# Changing an antibody against LptC, residue by residue

The target is LptC from Aequoribacter fuscus, a periplasmic protein of the machinery that exports lipopolysaccharide to the bacterial outer membrane. The site is made mostly of beta strands, with a few neighboring loop residues. The binder is an antibody Fv, a pair of heavy-chain and light-chain variable domains.

Target sequence, possibly a single domain: MTRKRIQTIVLCVAAAIAWQFYDDIDMRDAPPELPRDMLQTYLKNSETVRFDTNGQAKDSVGAEEIRYFTGVARGELTNASISRTLTLSESWSASAMRGTVFEDNQTVELQGQVVLNHDSNDIQLTTDRLRLDLVKDIASTDAIVTLAHHGATTQSEGLTADLKQQSFHFTHKVTSVYAPLEP

Starting antibody: VH: EVQLVESGGGLVQPGGSLRLSCAASGFTVRKYQMHWVRQAPGKGLEWVASINLEYDVSSYADSVKGRFTISADTSKNTAYLQMNSLRAEDTAVYYCARMGPYGPPVSEEEREKYRHYWGQGTLVTVSS VL: DIQMTQSPSSLSASVGDRVTITCRASQSFVYEFAWYQQKPGKAPKLLIYSATTLQSGVPSRFSGSRSGTDFTLTISSLQPEDFATYYCQQRFVLRSTFGQGTKVEIK

The two are predicted to dock like this:
């Protein structure tokens, strides 16, 4: 009882002293605060790894900068990368200038020079925006998309890809194109 | 038609500052990756910084992070490199470059987007 | 960052020789890869992008290939104007790394 009362009094005095110093020194020029629901955590040069039930790394999300908004369970990334191991010999990876991670439904939206590689078959997909469903391993876009495989390219408006089955469904205006382009 | 012209190089003392400019013509800087790449005398190419205004994203080499700032002004169609706290090892020719999008080319009408253009370079010398 | 190990650092060759230059990336997820040629006092000139795609106006004797993290530039029959320094470059989003360079000299 007496020890609790003394600790309570000491904590109140310490808080009052810290409040005075904080107000006099730090609070006058406090940095601008974003709205409470816009920025909760700020990370640089980070990588988040999620493990499966056997303790093996399953997916990785990296970025040069992360702004996490806890109230809406959303991460906004710059210079974003994501990868997933499908089997011991199969994985995919994707990168973009910007990404949004939606933790609630385990989806990622990538924007800006999006590149997705599927390393087992040397498949590369490029587009301006890509949605990744991490539950189903499905990639989709309604933007212009190009898929390259062993020297052949296919372009369309829109694509849905099942990354586990390696099936690619091109939606509209499908064409095949060969390199190189001439000046 | 497409042209990049760097300016702002010169002699500066250690700890000093310089601002490099890269005036672009024949394309809109907002739509492309703009890069600064440097080459110290007798040495190889070293990437310094990059920006894409469309997505409001920039990146820096570890050797310059915290000291250099890349920016661009769409109204002047010009990229900039603000260099602060300069060191002797920052002595180099600084190139501005426009680099193409990622991925394979898809058509003849898109081929111009994949061309890389480099400026002539501007010399920055950091010495006492 | 991804490191690019370029080899050899220099080589001597005769006109008509086949020349091979290699770059090895430290990571398997190289997203964009290019080869450049640079002559003294000049800015670099793009030869190849996307590892294998020849830039417009570049002679067909230049070719690029990729196997995993190994990238190769080949000049099938060296010409007098090909004596220069060659650099590989990887790009990952906005970040970039160049190889150390390969100087190709006349024998």
């Amino acid at each position: 009882m007496t020890r609790k009362r003394i600790q309570t009094i000491v904590l109140c005095v310490a808080a009052a002293i810290a409040w005075q110093f904080y107000d006099d020194i730090d609070m006058r020029d406090a940095p601008p605060e974003l709205p409470r629901d816009m920025l909760q955590t700020y990370l640089k040069n980070s990588e988040t790894v999620r493990f499966d039930t056997n303790g093996q790394a399953k997916d990785s999300v990296g970025a040069e900068e992360i702004r996490y908004f806890t109230g809406v369970a959303r991460g906004e990334l710059t210079n974003a990368s994501i990868s997933r191991t499908l089997t011991l010999s199969e994985s995919w990876s994707a990168s973009a200038m910007r990404g949004t991670v939606f933790e609630d439904n385990q989806t990622v939206e990538l924007q800006g020079q999006v590149v997705l590689n599927h390393d087992s078959n040397d498949i590369q997909l490029t587009t301006d925006r890509l949605r990744l469903d991490l539950v189903k391993d499905i990639a989709s876009t309604d933007a212009i998309v190009t898929l390259a495989h062993h020297g052949a390219t296919t372009q369309s408006e829109g694509l849905t890809a099942d990354l586990k089955q390696q099936s690619f469904h091109f939606t509209h205006k499908v064409t095949s194109v060969y390199a190189p382009l001439e000046p | 038609e497409v042209q990049l012209v760097e300016s702002g190089g010169g002699l500066v003392q250690p700890g000093g500052s310089l601002r490099l400019s890269c005036a672009a013509s024949g394309f809109t800087v907002r739509k492309y990756q703009m890069h600064w790449v440097r080459q110290a005398p007798g040495k190889g190419l070293e990437w310094v910084a990059s920006i894409n205004l469309e997505y409001d994203v920039s990146s820096y080499a570890d050797s310059v992070k915290g000291r250099f700032t890349i920016s661009a002004d769409t109204s002047k169609n010009t990229a900039y490199l603000q260099m602060n706290s300069l060191r002797a090892e920052d002595t180099a020719v600084y190139y501005c470059a426009r680099m193409g999008p990622y991925g394979p080319p898809v058509s003849e009408e898109e081929r111009e987007k994949y061309r890389h253009y480099w400026g002539q370079g501007t010399l920055v010398t950091v010495s006492s | 960052d991804i490191q690019m190990t370029q080899s050899p650092s220099s080589l001597s060759a005769s006109v008509g020789d086949r020349v091979t230059i290699t770059c090895r990336a430290s990571q398997s997820f190289v997203y964009e890869f290019a080869w450049y040629q640079q002559k003294p006092g000049k800015a670099p000139k793009l030869l190849i992008y996307s590892a294998t795609t020849l830039q417009s106006g570049v002679p067909s004797r230049f070719s690029g290939s990729r196997s995993g993290t190994d990238f190769t530039l080949t000049i099938s029959s060296l010409q007098p104007e090909d004596f220069a320094t060659y650099y590989c470059q990887q790009r990952f989003v906005l970040r970039s790394t160049f190889g150390q360079g390969t100087k190709v000299e006349i024998k």

Numbering is sequential along each chain. Antibody residues are marked heavy-chain or light-chain, and residues without a chain label belong to LptC. Each variant is compared with the parent sequence, the best design so far. Every structure and outcome here is computed, and none has been measured in the lab.

## 1. Is heavy-chain Y55G predicted to bind more strongly?

Prediction: No, it's a far weaker binder. In the parent sequence, heavy-chain Tyr55 in CDR-H2 lies against Met97, Gln111 and Gly112 and makes a backbone hydrogen bond with Arg98. With glycine, the antibody has no reliable placement on the target. Losing the ring probably removes important packing and may loosen the loop.

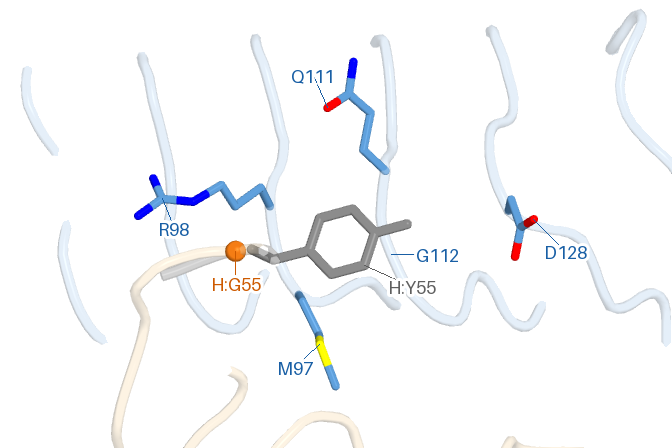
Heavy-chain Y55G laid onto the parent pose near Met97, Arg98, Gln111 and Gly112, with the old side chain gray, the new one orange and target residues blue. Here and below, any dashes link polar atoms that lie close in one sampled model; some don't hold up in repeat predictions, and the text doesn't count them.

## 2. Might heavy-chain M99V be expected to bind more poorly?

Prediction: No; binding should be similar. Neither side chain at this CDR-H3 position keeps steady contact with LptC, which may explain the tolerance. Elsewhere, light-chain Phe29 picks up Asp119, while heavy-chain Gln33 stops packing against Gln113. The parent sequence stays.

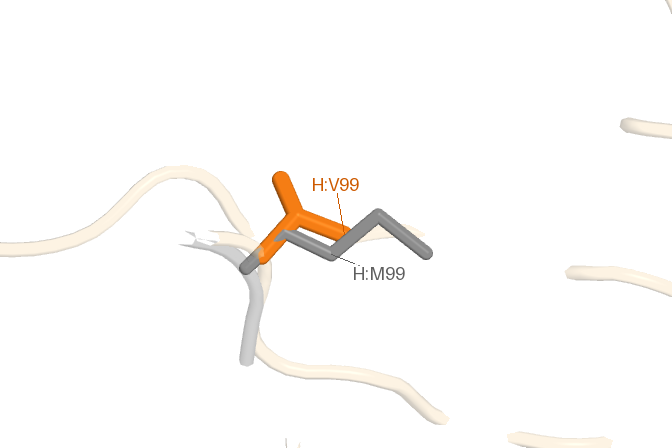
Heavy-chain M99V, with no target residue close enough to draw.

## 3. What's the likely effect of heavy-chain D56Y + light-chain R95Y?

Prediction: Likely a large loss in binding. In the parent sequence, heavy-chain Asp56 makes a backbone hydrogen bond with Arg98, and light-chain Arg95 in CDR-L3 grazes Glu64. The variant's position on the target is unresolved. Each change removes a charge opposite to that of its target neighbor, but their effects cannot be separated.

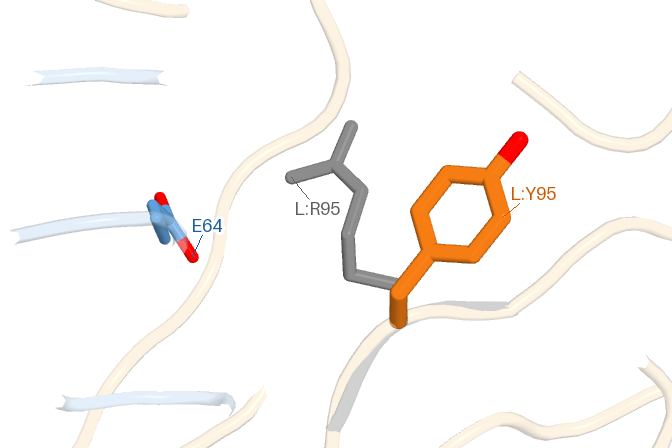
Light-chain R95Y laid onto the parent pose beside Glu64.

## 4. Heavy-chain Y55H + S58I: keep or toss, binding-wise?

Prediction: Toss; modelled binding worsens sharply, and no dependable pose emerges. Histidine offers a smaller, more polar ring where tyrosine covered Met97, Gln111 and Gly112. Isoleucine adds nonpolar bulk where heavy-chain Ser58 only brushed Glu64 and Asn79. Either could be responsible.

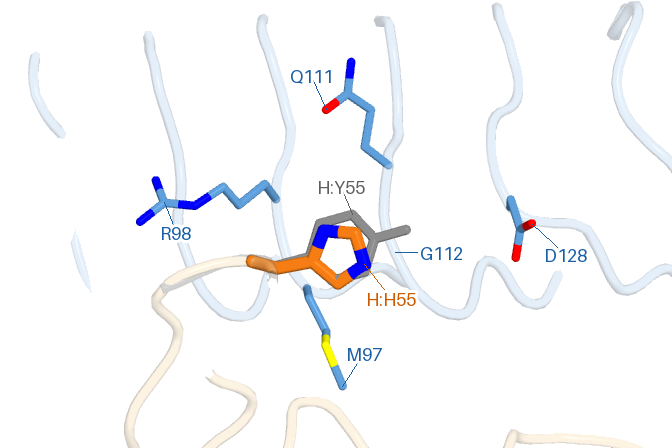
Heavy-chain Y55H laid onto the parent pose near Met97, Arg98, Gln111 and Gly112.

## 5. Is heavy-chain Y55L predicted to be a stronger binder?

Prediction: No, it's much weaker, and its placement is uncertain. Leucine is hydrophobic but lacks tyrosine's flat ring and hydroxyl. The surface around Met97, Gln111 and Gly112 apparently needs more than a greasy side chain.

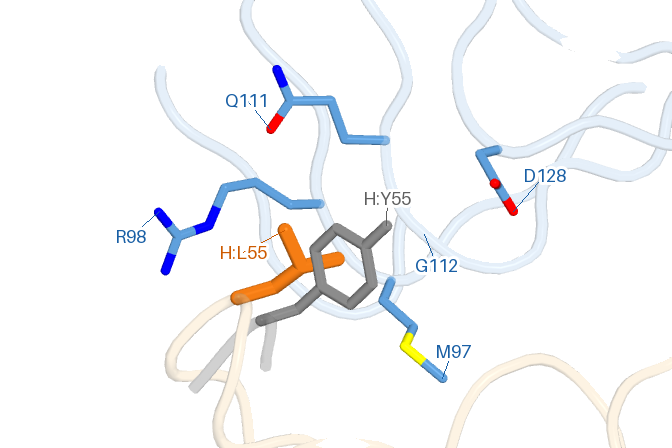
Heavy-chain Y55L beside Met97, Arg98, Gln111 and Gly112.

## 6. Might heavy-chain Y102L be expected to bind more poorly?

Prediction: No; it should bind better. Leucine at this CDR-H3 position keeps tyrosine's contact with Val115, a natural partner for an aliphatic side chain. Meanwhile, light-chain Phe29 in CDR-L1 gains contacts with Ser91, Trp92 and Asn117. The smaller residue may let the antibody settle more comfortably. This variant becomes the parent sequence.

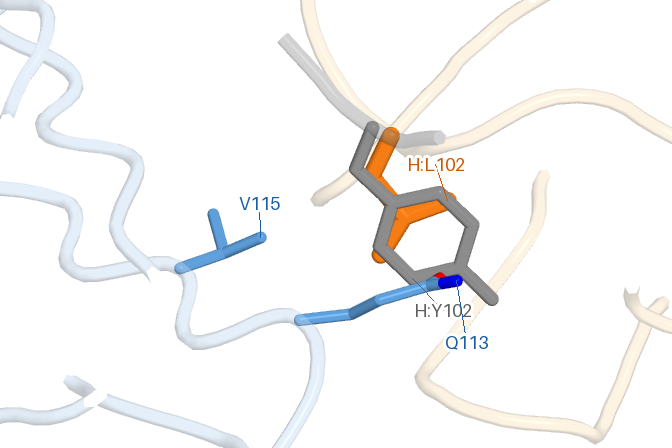
Heavy-chain Y102L beside Gln113 and Val115.

## 7. What's the likely effect of heavy-chain N52F?

Prediction: Likely a gain in binding. Asparagine in this CDR-H2 position packs against Met97; phenylalanine does too, and also reaches Gln113. Aromatic rings pair well with methionine, which plausibly outweighs losing the contact of light-chain Phe29 with Trp92 and a salt bridge from light-chain Arg95 to Glu64. N52F joins Y102L in the parent sequence.

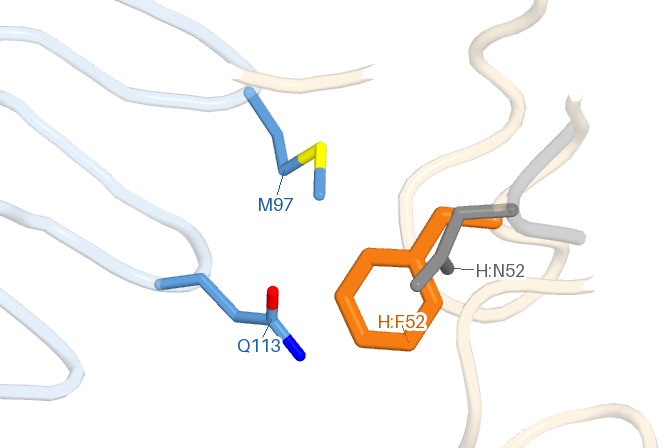
Heavy-chain N52F beside Met97 and Gln113.

## 8. Light-chain V93L: keep or toss, binding-wise?

Prediction: Toss; computed binding worsens. Valine in CDR-L3 rests on Asn79, Ala96 and Met97, whereas leucine trades Met97 for Ser95. Heavy-chain Gln33 also loses its packing with Met97, light-chain Phe29 with Ser93, and light-chain Phe92 with Ser81. The longer side chain seems to nudge its neighbors out of place.

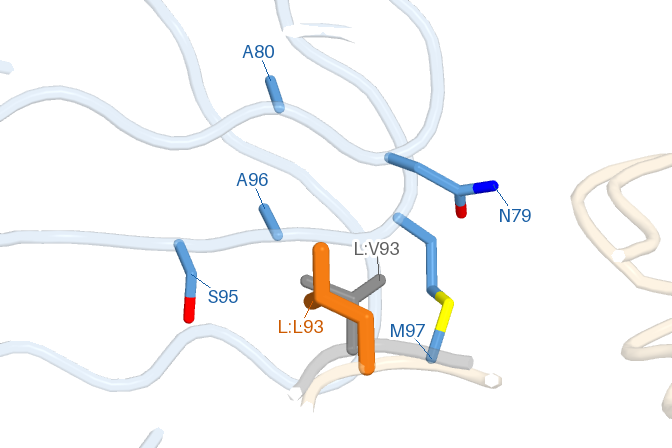
Light-chain V93L beside Asn79, Ser95, Ala96 and Met97.

## 9. Is light-chain L94F predicted to bind more strongly?

Prediction: No, it's far weaker. Leucine at this CDR-L3 position sits against Met97, and with phenylalanine no trustworthy complex forms. A rigid ring may not fit on this side of the methionine, even though one suits heavy-chain position 52.

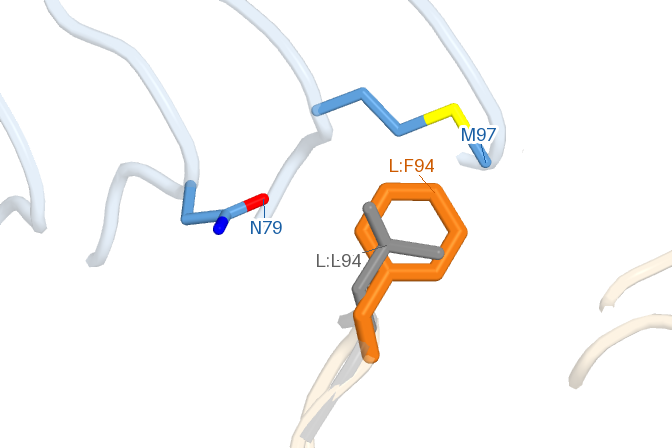
Light-chain L94F beside Asn79 and Met97.

## 10. Might heavy-chain P104D be expected to bind more poorly?

Prediction: Yes, poorer binding is expected. Proline in CDR-H3 lightly touches Gln124, Ala148 and Thr153, while aspartate makes no lasting contact. Proline may matter mainly for holding the loop's shape, and these uncharged neighbors offer aspartate no salt bridge.

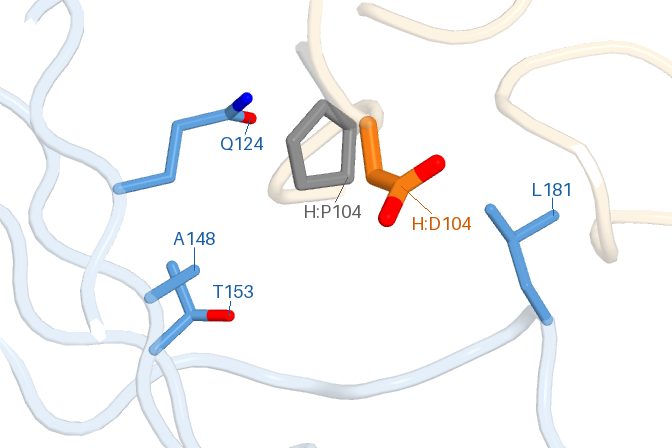
Heavy-chain P104D near Gln124, Ala148 and Thr153.

## 11. What's the likely effect of heavy-chain Q33R?

Prediction: Likely a large loss in binding. Glutamine in CDR-H1 packs against Met97 and hydrogen-bonds to Gln113. With arginine, there is no convincing pose. Its length and positive charge probably suit this uncharged spot poorly.

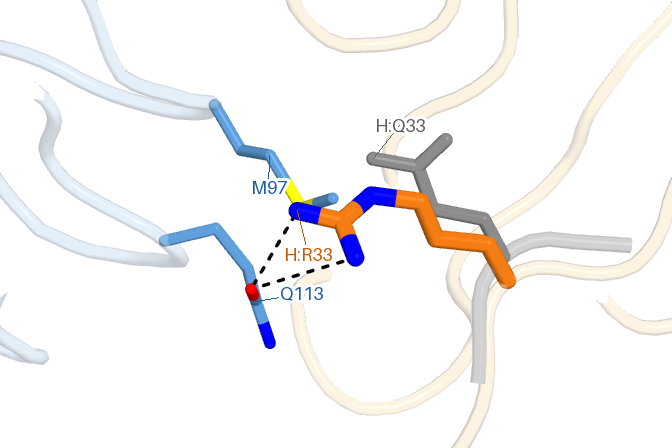
Heavy-chain Q33R beside Met97 and Gln113.

## 12. Light-chain S56W + L94Q: keep or toss, binding-wise?

Prediction: Toss; modelled binding worsens. Light-chain position 56, in CDR-L2, has no steady target contact before or after. Glutamine at light-chain 94 still touches Met97, but is a more polar partner than leucine. That makes it the likelier cause, although neither change is tested alone.

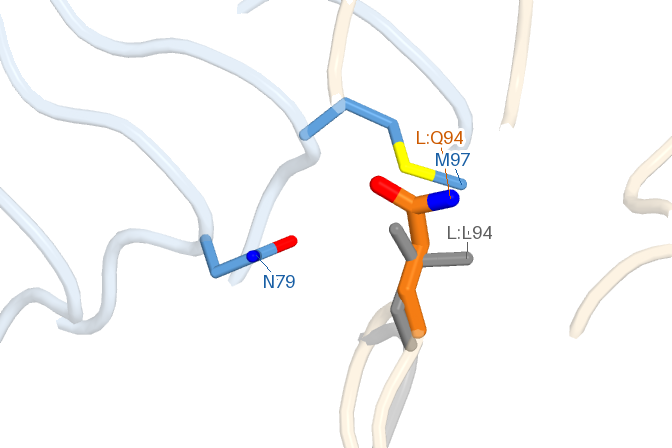
Light-chain L94Q beside Asn79 and Met97.

## 13. Is heavy-chain Y55F + light-chain F29W predicted to be a stronger binder?

Prediction: No, it's much weaker, with no reliable pose. Phenylalanine removes only the hydroxyl from the tyrosine lying against Met97, Gln111 and Gly112. Tryptophan enlarges the light-chain ring that rests on Ser93 and Asn117. The missing hydroxyl, the added bulk or both could be at fault.

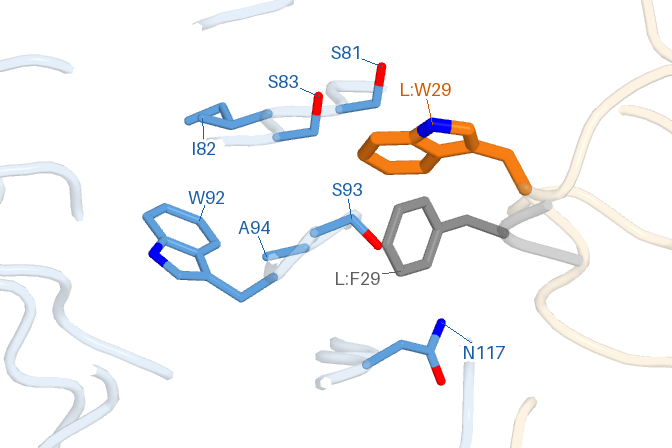
Light-chain F29W laid onto the parent pose near Trp92, Ser93, Ala94 and Asn117.

## 14. Might heavy-chain L102P + V106I be expected to bind more poorly?

Prediction: No; it should bind better. Proline keeps leucine's contact with Val115 and adds Gln113 and Thr126. Isoleucine keeps valine's contact with Gln155, leaves Thr146, and reaches Thr153, Thr154 and Val177.

CDR-L1 adjusts as well. Light-chain Val30 gains a backbone hydrogen bond with Asn117. Light-chain Tyr31 now hydrogen-bonds to the Gln113 backbone instead of Ser93, and loses packing with Ser95 and Asn117. A stiffer CDR-H3 and broader nonpolar packing could both help, so neither change gets sole credit. Both enter the parent sequence.

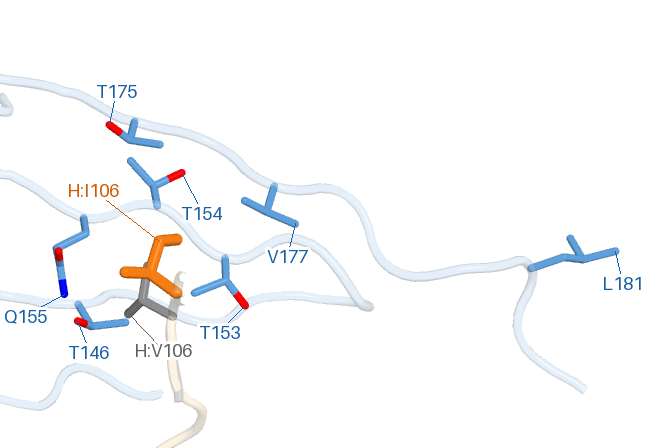
Heavy-chain V106I among Thr146, Thr153, Thr154, Gln155 and Val177.

## 15. What's the likely effect of heavy-chain E110Q?

Prediction: Likely no real change. Glutamate in CDR-H3 just skims Gln155, whereas glutamine hydrogen-bonds to it. The new bond may merely replace one with water. The parent sequence stays.

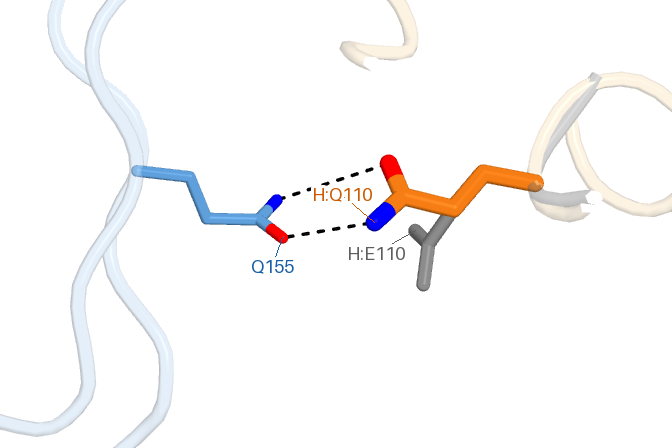
Heavy-chain E110Q beside Gln155.

## What LptC wants from a binder

The best design is variant 14, which differs from the start by heavy-chain N52F + Y102P + V106I. It is predicted to bind far better than the starting antibody, with a confidently modelled interface.

Final antibody: VH: EVQLVESGGGLVQPGGSLRLSCAASGFTVRKYQMHWVRQAPGKGLEWVASIFLEYDVSSYADSVKGRFTISADTSKNTAYLQMNSLRAEDTAVYYCARMGPPGPPISEEEREKYRHYWGQGTLVTVSS VL: DIQMTQSPSSLSASVGDRVTITCRASQSFVYEFAWYQQKPGKAPKLLIYSATTLQSGVPSRFSGSRSGTDFTLTISSLQPEDFATYYCQQRFVLRSTFGQGTKVEIK

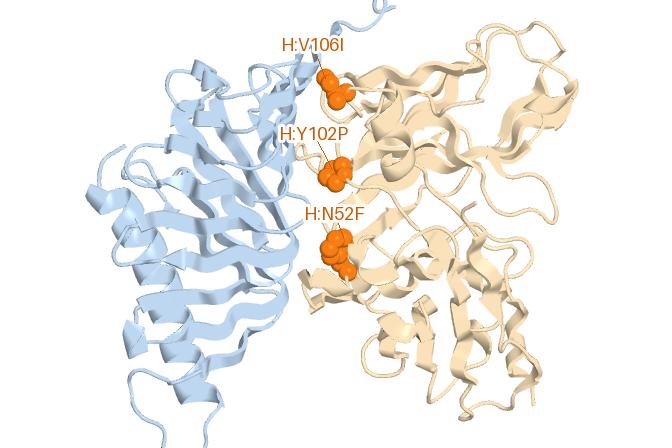
The final complex, with LptC pale blue, the antibody pale orange and side chains that differ from the start as orange spheres.

The predictions favor a closely fitted shell around Met97. The heavy chain supplies an aromatic ring at 52, tyrosine at 55, valine at 57 and a neutral glutamine at 33 that hydrogen-bonds to Gln113. The light chain completes the shell with aliphatic Val93 and Leu94. Alongside it, heavy-chain Tyr55 and Asp56 make backbone hydrogen bonds with Arg98, and heavy-chain Ser59 bonds to Glu64 and Asn79.

In CDR-H3, they favor compact nonpolar residues: leucine over tyrosine at heavy-chain 102, or better still proline there paired with isoleucine at 106, along with proline at 104. These cover Val115, Ala148 and the strand surface around Thr153 and Val177. Light-chain Phe29 and Tyr31 add aromatic packing against Val115 and its neighbors.

The predictions argue against replacing heavy-chain Tyr55, enlarging light-chain 93 or 94, and putting arginine at heavy-chain 33 or aspartate at heavy-chain 104. Less certainly, they discourage a polar residue at light-chain 94. Conservative changes at heavy-chain 99 and 110 are expected to do little either way.